# Antibody substitutions against a Streptococcus chemotaxis protein

The target is a chemotaxis protein from Streptococcus: MAKDIRTIIALTNALYNASAVTSQAASRKAELEEARSNVQSQSTDIWTDSVLSSYIAGKKYDEEEKQERQDLDKLEKLLAEKKDEILALLDRKIAEADSNLRSARLAEANARYALNMALAAN

The starting antibody Fv, with VH and VL each numbered sequentially, is: VH: EVQLVQSGAEVKKPGSSVKVSCKASGGSFSNHFVSWVRQAPGQGLEWMGVILPLLGLADYAQKFQGRVTITADESTSTAYMELSSLRSEDTAVYYCARDGEPYNPQSFEYWGQGTLVTVSS VL: NFMLTQPHSVSESPGKTVTISCTRSSGSITDSDVQWYQQRPGSAPTTVIYRNSNRPSGVPDRFSGSIDSSSNSASLTISGLKTEDEADYYCQSWDPDEIVWVFGGGTKLTVL

Backbone model:
């Protein structure tokens, strides 16, 4: 029973440690969400760059222009695919971080409940 | 703002007892740990014991076990430290100190002004 | 059961940086948080760092705290030293298993 200050101190220390884990897990998730937002905001459009579009349009009827357009289209597609791969990785990391945060919140809630029960028993 | 105000200086003879008070104001009292810390002249800080006023439960450093009693009165928001069988080496400034967060015992965020206890024959 | 060891004194000139160490004798410095207190002559201690590296409101950002697990120590660093920083500094930690609070021996900082 919680008739002993040492028991109360142990329970408060357990709650403090659980709260620290929760804070770290929340920060980790927020960092990953920010990283995802930063990646998502990156443009992979090469063709819509007004300088490139103007240059390509001005080289009509040239076999060299045709090859350049094909090369730039391929590069644009590759960049989009790499962006999607990075976003998918970040989504998996965010899911793991969210699971860790939920587990940390449960442990914190259990520690808080134990402390409250010990305080009420007195 | 939290304030801890201690009783005045005391001069005591060896073998007697002293009881120092620590009145808290400016916040909740009962749900905060209150510690007592002493400092002999020219020396460092030494933890003596702790109380949780809500429960009236105290614990003491082994060095003082049997000579120190720490109590609290919730109705007056006052903690007390009584040290018995005084010796000359008990001459020190005695501080009360309180945590900053409810039920968070690790740190001493608020300190009383100190109470000089002089033990001389 | 553990002790916290600090240098007896340190000194440095105004505007410079000083670091005060706090070494734990047994167990790991990372087992519990470390606090730092400033005590001016004739005054009660006041907190300058809590939970290893946090500053209470009103404490200048030139005060910083850190932990070095490889040397099993905590450090208080004061940059841009001012004459008003001249004081005794104590580290403090606790043993949650033994339920005891432990202070370092204290460090006298002189600002020349």
């Amino acid at each position: 029973m919680a008739k002993d200050i040492r028991t109360i101190i142990a329970l408060t220390n357990a709650l403090y440690n659980a709260s620290a884990v929760t804070s770290q897990a929340a920060s980790r998730k927020a960092e990953l969400e920010e990283a995802r937002s930063n990646v998502q905001s990156q443009s992979t459009d090469i063709w819509t760059d007004s300088v490139l579009s103007s240059y390509i349009a001005g080289k009509k009827y040239d076999e060299e222009e045709k090859q350049e357009r094909q090369d730039l289209d391929k590069l644009e597609k590759l960049l989009a695919e790499k962006k999607d791969e990075i976003l998918a990785l970040l989504d998996r990391k965010i899911a793991e971080a969210d699971s860790n945060l939920r587990s940390a919140r449960l442990a914190e809630a259990n520690a808080r409940y134990a402390l409250n029960m010990a305080l009420a028993a007195n | 703002e939290v304030q801890l105000v201690q009783s005045g200086a005391e001069v005591k003879k060896p073998g007697s007892s002293v009881k120092v008070s620590c009145k808290a104001s400016g916040g909740s009292f009962s749900n905060h740990f209150v510690s007592w810390v002493r400092q002999a002249p020219g020396q460092g800080l030494e933890w003596m014991g702790v109380i949780l006023p809500l429960l009236g439960l105290a614990d003491y450093a082994q060095k003082f076990q049997g000579r120190v009693t720490i109590t609290a009165d919730e109705s007056t928001s006052t903690a007390y430290m009584e040290l018995s069988s005084l010796r000359s080496e008990d001459t020190a400034v005695y501080y009360c100190a309180r945590d900053g967060e409810p039920y968070n015992p690790q740190s001493f965020e608020y300190w009383g002004q100190g109470t000089l206890v002089t033990v001389s024959s | 059961n553990f002790m916290l060891t600090q240098p007896h004194s340190v000194s440095e000139s105004p505007g410079k940086t000083v670091t005060i160490s706090c070494t734990r004798s047994s167990g790991s410095i990372t087992d519990s948080d470390v606090q730092w207190y400033q005590q001016r002559p004739g005054s009660a201690p006041t907190t300058v760092i809590y939970r290893n590296s946090n500053r209470p409101s009103g404490v200048p950002d030139r005060f910083s705290g850190s932990i070095d697990s490889s040397s099993n120590s905590a450090s208080l660093t004061i940059s841009g030293l001012k004459t008003e920083d001249e004081a005794d500094y104590y580290c403090q930690s606790w043993d949650p298993d033994e339920i005891v609070w432990v202070f370092g021996g204290g460090t006298k900082l002189t600002v020349l």

All structures and binding effects here are computational predictions, and none comes from an experiment.

## CDR-H2, neighboring loops and the target's N-terminal end

What does VH L57F + VL D33G do to the starting design?

VH L57 rests against target K3, D4 and I5, while VL D33 touches target Y16 and hydrogen-bonds to it. The candidate is predicted to impair binding, so the starting design remains the parent sequence. Its placement is too uncertain to give new contacts. Glycine cannot keep a side-chain hydrogen bond, and phenylalanine may fit poorly in leucine's space, but either substitution could be responsible.

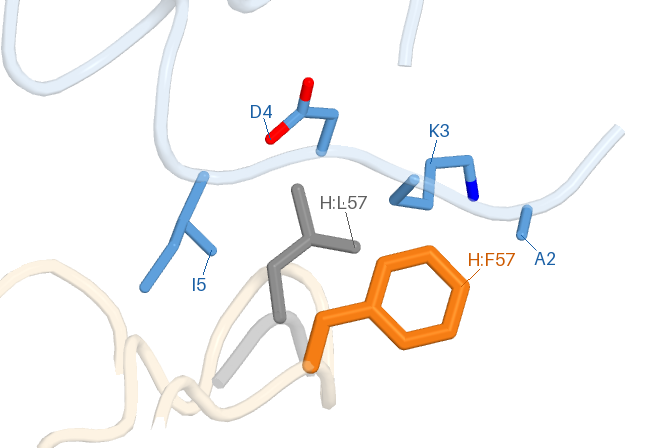
VH L57F beside target A2, K3, D4 and I5, with the old side chain gray, the new one orange and target residues blue. Here and below, any dashes link polar atoms that lie close in one sampled model; a bond that most other predictions lack is treated as absent in the text.

How does VH F33S + VH D59E fare?

VH F33, in CDR-H1, covers target I5 and I9. VH D59 lies against target I5 and R6, forming a salt bridge with the arginine. The pair ranks lower than the parent sequence and is dropped. No reliable bound structure emerges. Serine probably leaves the isoleucines uncovered, and glutamate, though still negative, may be too long for the same salt bridge.

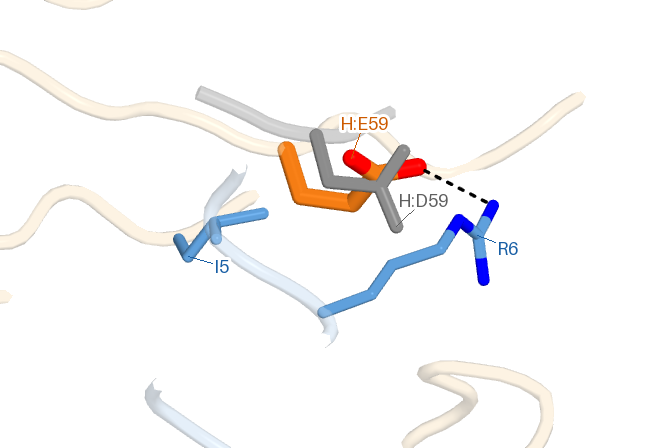
VH D59E beside target I5 and R6.

Does changing a side chain's branching, as in VH L55I, matter?

VH L55 contacts target I8 and the C-terminal N122. The substitution is computed to be favorable and enters the parent sequence. Isoleucine meets the same two residues, so the contacts do not explain the gain.

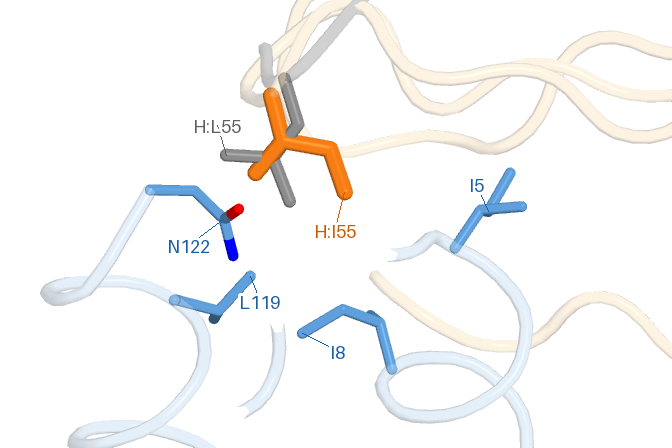
VH L55I among target I5, I8, L119 and N122.

What happens with VH L52W?

VH L52 only grazes target I5, I8 and L119. The candidate is far less likely to bind, by the model, and leucine stays. The complex cannot be placed with confidence. Light contact need not mean spare room, and the large indole ring may crowd the target or neighboring antibody loops.

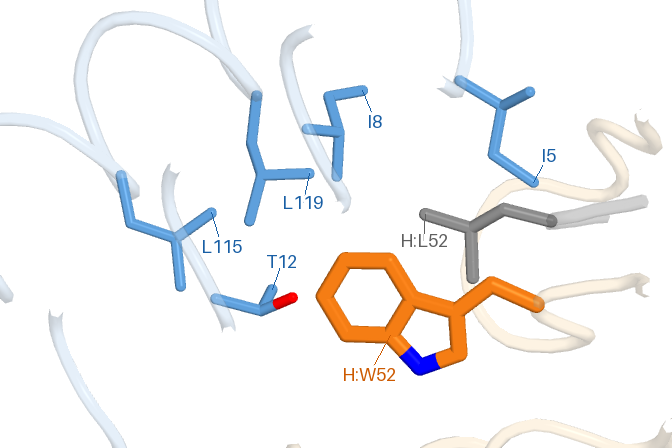
VH L52W with target I5, I8, T12, L115 and L119.

## CDR-H3, CDR-L3 and CDR-H2 along the target helices

What follows from VH P105V + VL W94F?

VH P105 brushes target I9 and T12, and VL W94 lies on target I9 and N13. This candidate scores above the parent sequence, and both substitutions are carried forward. VH V105 now packs against target I9 and N13, which VL F94 also contacts. Nearby, VH Y103 shifts from target L119 to L15, Y16 and L115. Replacing proline may let CDR-H3 settle along the helix, although the smaller VL ring could contribute too.

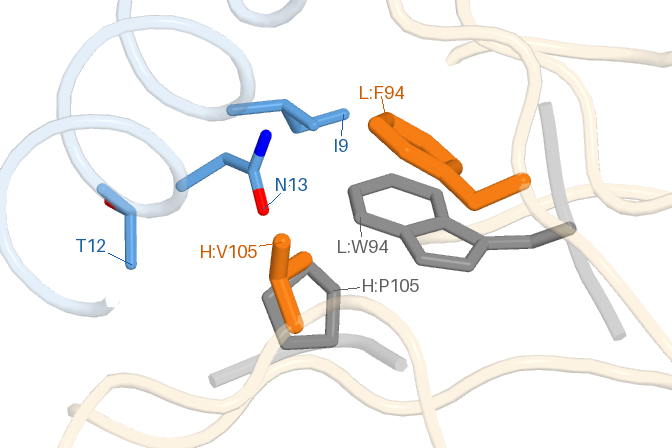
VL W94F and VH P105V beside target I9, T12 and N13.

How does the interface respond to VH L57Y + VH Y103H?

VH L57 now touches target K3 and I5. VH Y103 spans target T12, L15, Y16 and L115 and hydrogen-bonds to R112. The pair ranks far lower and is set aside. With no dependable pose, the reasons are tentative: histidine may lack the reach and nonpolar surface to span both helices, and an aromatic ring at VH 57 may again fit badly.

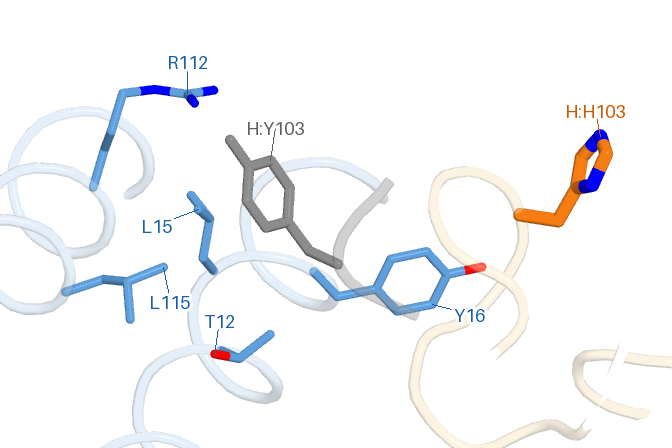
VH Y103H, laid onto the earlier design's pose, with target T12, L15, Y16, R112 and L115.

What about VH L54E + VH L57I?

VH L54 makes marginal contact with target L119, and VH L57 sits against target K3 and I5. The combination is computed to be unfavorable, so both leucines remain. VH I57 keeps target I5 but loses K3, while VH E54 still only skims L119. VH Y103 trades target L15 and Y16 for L119, although VH V105 gains target T12 and VH Q106 gains Y16. The cost could come from the lost packing or from placing a charge beside a nonpolar residue.

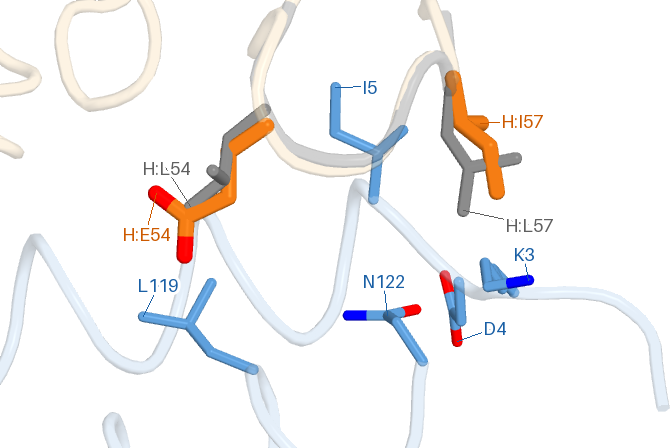
VH L57I and VH L54E with target K3, D4, I5, L119 and N122.

Where does VH A58N + VH Q106M rank?

VH A58 lightly touches target I5, and VH Q106 both contacts target N13 and hydrogen-bonds to it. The candidate scores far below the parent sequence and is not kept. VH N58 remains at the edge of target I5. VH M106 lies against target N13 and Y16 without the hydrogen bond. VH V105 loses target N13, and VH Y103 again leaves target L15 and Y16 for L119. Depriving target N13 of a polar partner may contribute, as may the extra bulk at VH 58.

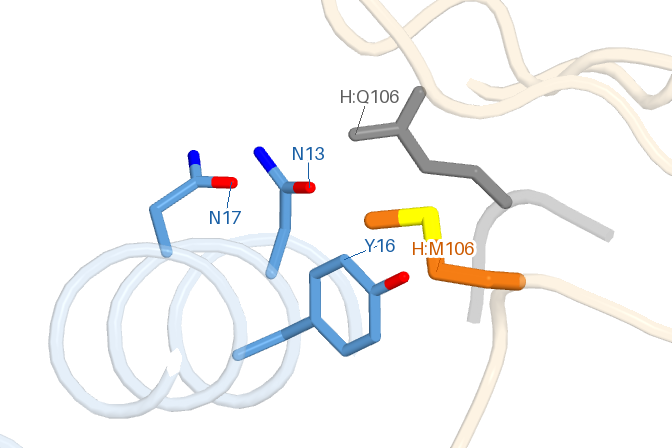
VH Q106M beside target N13, Y16 and N17.

What is the effect of VH I51L + VH Q106Y?

VH I51 scarcely reaches target I5, while VH Q106 holds its hydrogen bond to target N13. The pair is predicted to impair binding, leaving the parent sequence unchanged. VH L51 stays peripheral, and VH Y106 hydrogen-bonds to target N13 while leaning on Y16. However, VH F33 and VH Y103 both lose target T12, and VH Y103 exchanges target L15 for L119. Keeping the bond is thus not enough in this pair, perhaps because the larger ring or the altered VH 51 disturbs nearby packing.

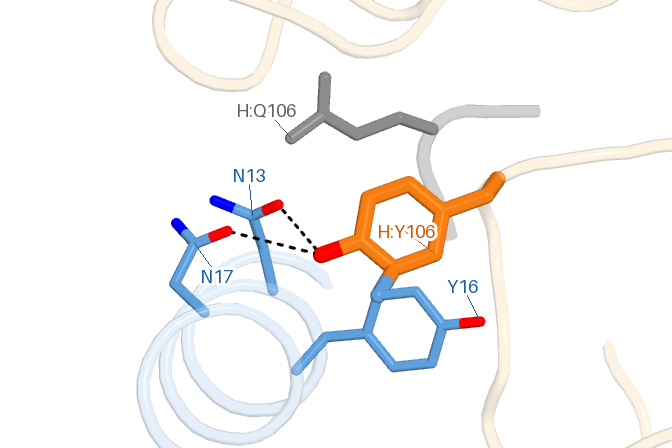
VH Q106Y beside target N13, Y16 and N17.

What happens when VH I55L + VH P102E restores one leucine and replaces another proline?

VH I55 at this stage contacts only target N122, and VH P102 grazes target Y16. The candidate is more likely to bind, by the model, and becomes the parent sequence. VH L55 touches both target I8 and N122, VH V105 gains target T12, and VH E102 remains marginal to Y16. Since isoleucine ranked higher earlier, either the preference at VH 55 depends on its surroundings or the change at VH 102 outweighs it, possibly by relaxing the loop.

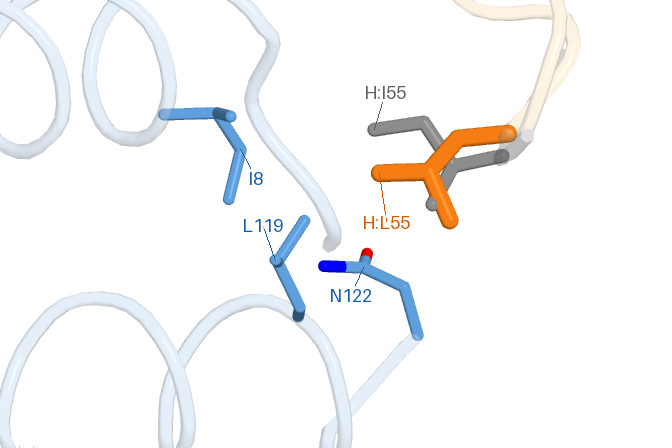
VH I55L with target I8, L119 and N122.

## Around target Y16

How does VH N104F + VL Y50F compare?

VH N104 rests on target Y16 and hydrogen-bonds to it, whereas the framework residue VL Y50 has no consistent target contact. The pair ranks lower and is discarded. VH F104 still touches target Y16 but cannot make the bond, and VL F50 has no lasting contact either. VH F33 loses target I8, and VH Y103 gives up target T12 and L15 for L119, while VL D33 gains packing on target Y16. The missing hydrogen bond is a plausible cause, though this pair does not isolate it.

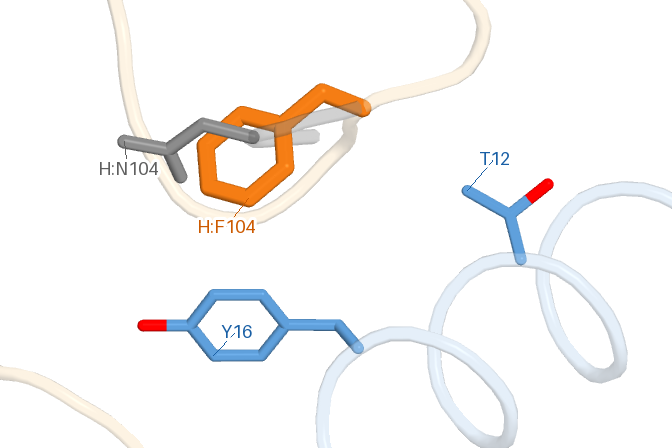
VH N104F beside target T12 and Y16, with the old binder laid onto the new pose.

Does removing a side chain with VH E102G change anything?

VH E102 has only a glancing contact with target Y16. The candidate ranks about level with the parent sequence, which keeps glutamate. Glycine is similarly peripheral. This suggests that the acidic side chain adds little, and that any earlier benefit at this position comes from losing proline.

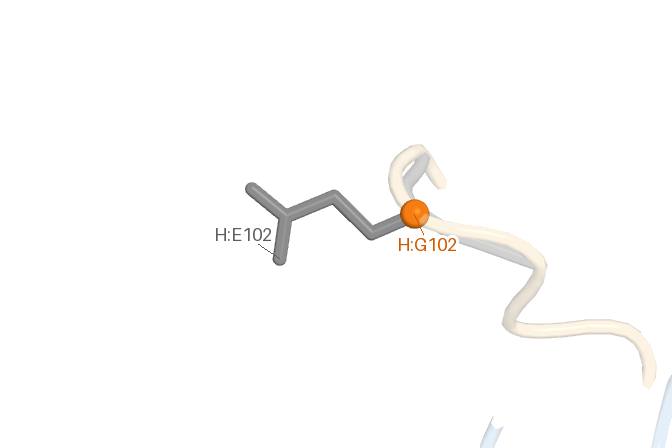
VH E102G, with no target residue near enough to be drawn.

What comes of VL D33E + VL Y50F?

VL D33 now only brushes target Y16, and VL Y50 still lacks a regular target partner. Predicted binding is essentially unchanged, and neither substitution is adopted. The longer VL E33 reaches target Y16, adding packing and a hydrogen bond, while VL F50 gains no stable contact. The new bond may merely repay the cost of ordering a flexible side chain and stripping water from it.

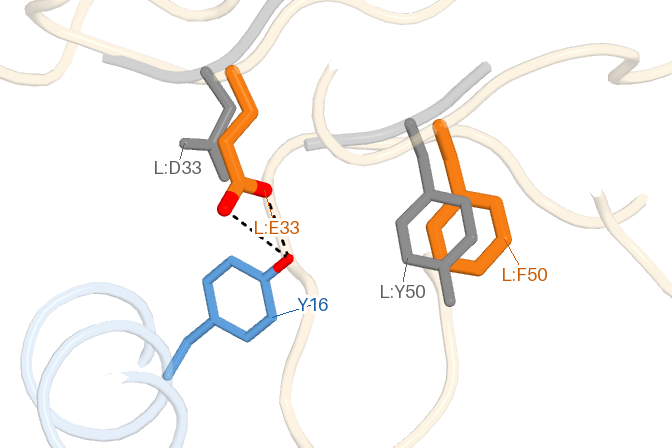
VL D33E and VL Y50F with target Y16.

What does VH N104I do by itself?

VH N104 supplies both packing and a hydrogen bond at target Y16. The substitution is computed to be unfavorable, so asparagine is retained. VH I104 keeps only the packing, VH Y103 loses target T12 and Y16, and VH F33 loses target I8. Both nonpolar replacements at VH 104 thus accompany losses at neighboring residues, suggesting that asparagine's small polar side chain helps position CDR-H3.

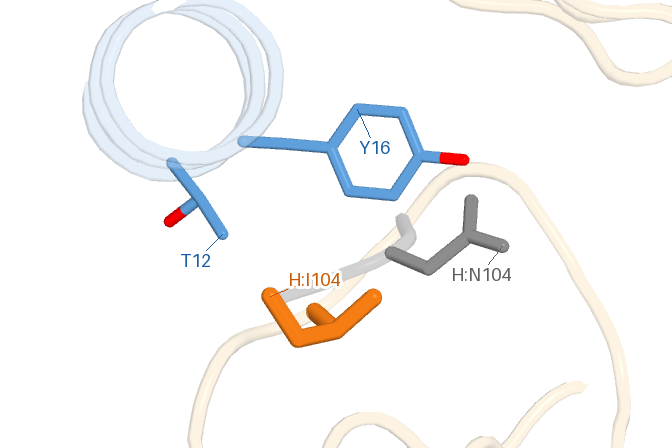
VH N104I beside target T12 and Y16.

## The whole interface

The best design overall carries VH P102E + VH P105V + VL W94F: VH: EVQLVQSGAEVKKPGSSVKVSCKASGGSFSNHFVSWVRQAPGQGLEWMGVILPLLGLADYAQKFQGRVTITADESTSTAYMELSSLRSEDTAVYYCARDGEEYNVQSFEYWGQGTLVTVSS VL: NFMLTQPHSVSESPGKTVTISCTRSSGSITDSDVQWYQQRPGSAPTTVIYRNSNRPSGVPDRFSGSIDSSSNSASLTISGLKTEDEADYYCQSFDPDEIVWVFGGGTKLTVL

It ranks far higher than the starting design, and its predicted interface is moderately confident.

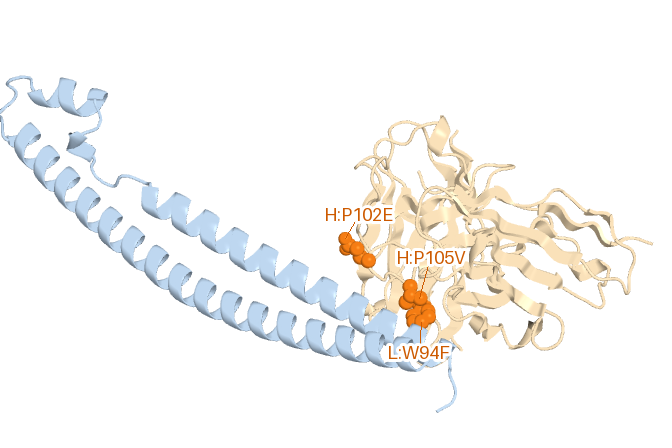
The final complex, with the target pale blue, the binder pale orange and side chains that differ from the start as orange spheres.

What does this target want from a binder?

The predictions favor nonpolar cover for target I5, I8 and I9, supplied by VH F33, L55 and L57 and by VL F94, I99 and W101. Beside this patch, the acidic VH D59 pairs with target R6. Valine at VH 105 and phenylalanine at VL 94 are favored as a pair.

Farther along the helix, the predictions favor side chains that both pack and hydrogen-bond. VH Y103 spans two helices and bonds to target R112, VH Q106 bonds to target N13, and VH N104 and VL R51 bond to target Y16. The case for asparagine at VH 104 is the most direct, because a single substitution tests it. VH 102 accepts glutamate or glycine, and VH 55 can be leucine or isoleucine.

The predictions argue against tryptophan at VH 52 and nonpolar replacements at VH 104. With less certainty, since these changes come in pairs, they also disfavor aromatic rings at VH 57, smaller residues at VH 33 or VH 103, and methionine or tyrosine at VH 106. Added contact with target Y16 does not by itself ensure better predicted binding, especially when VH Y103 loses its packing on target L15.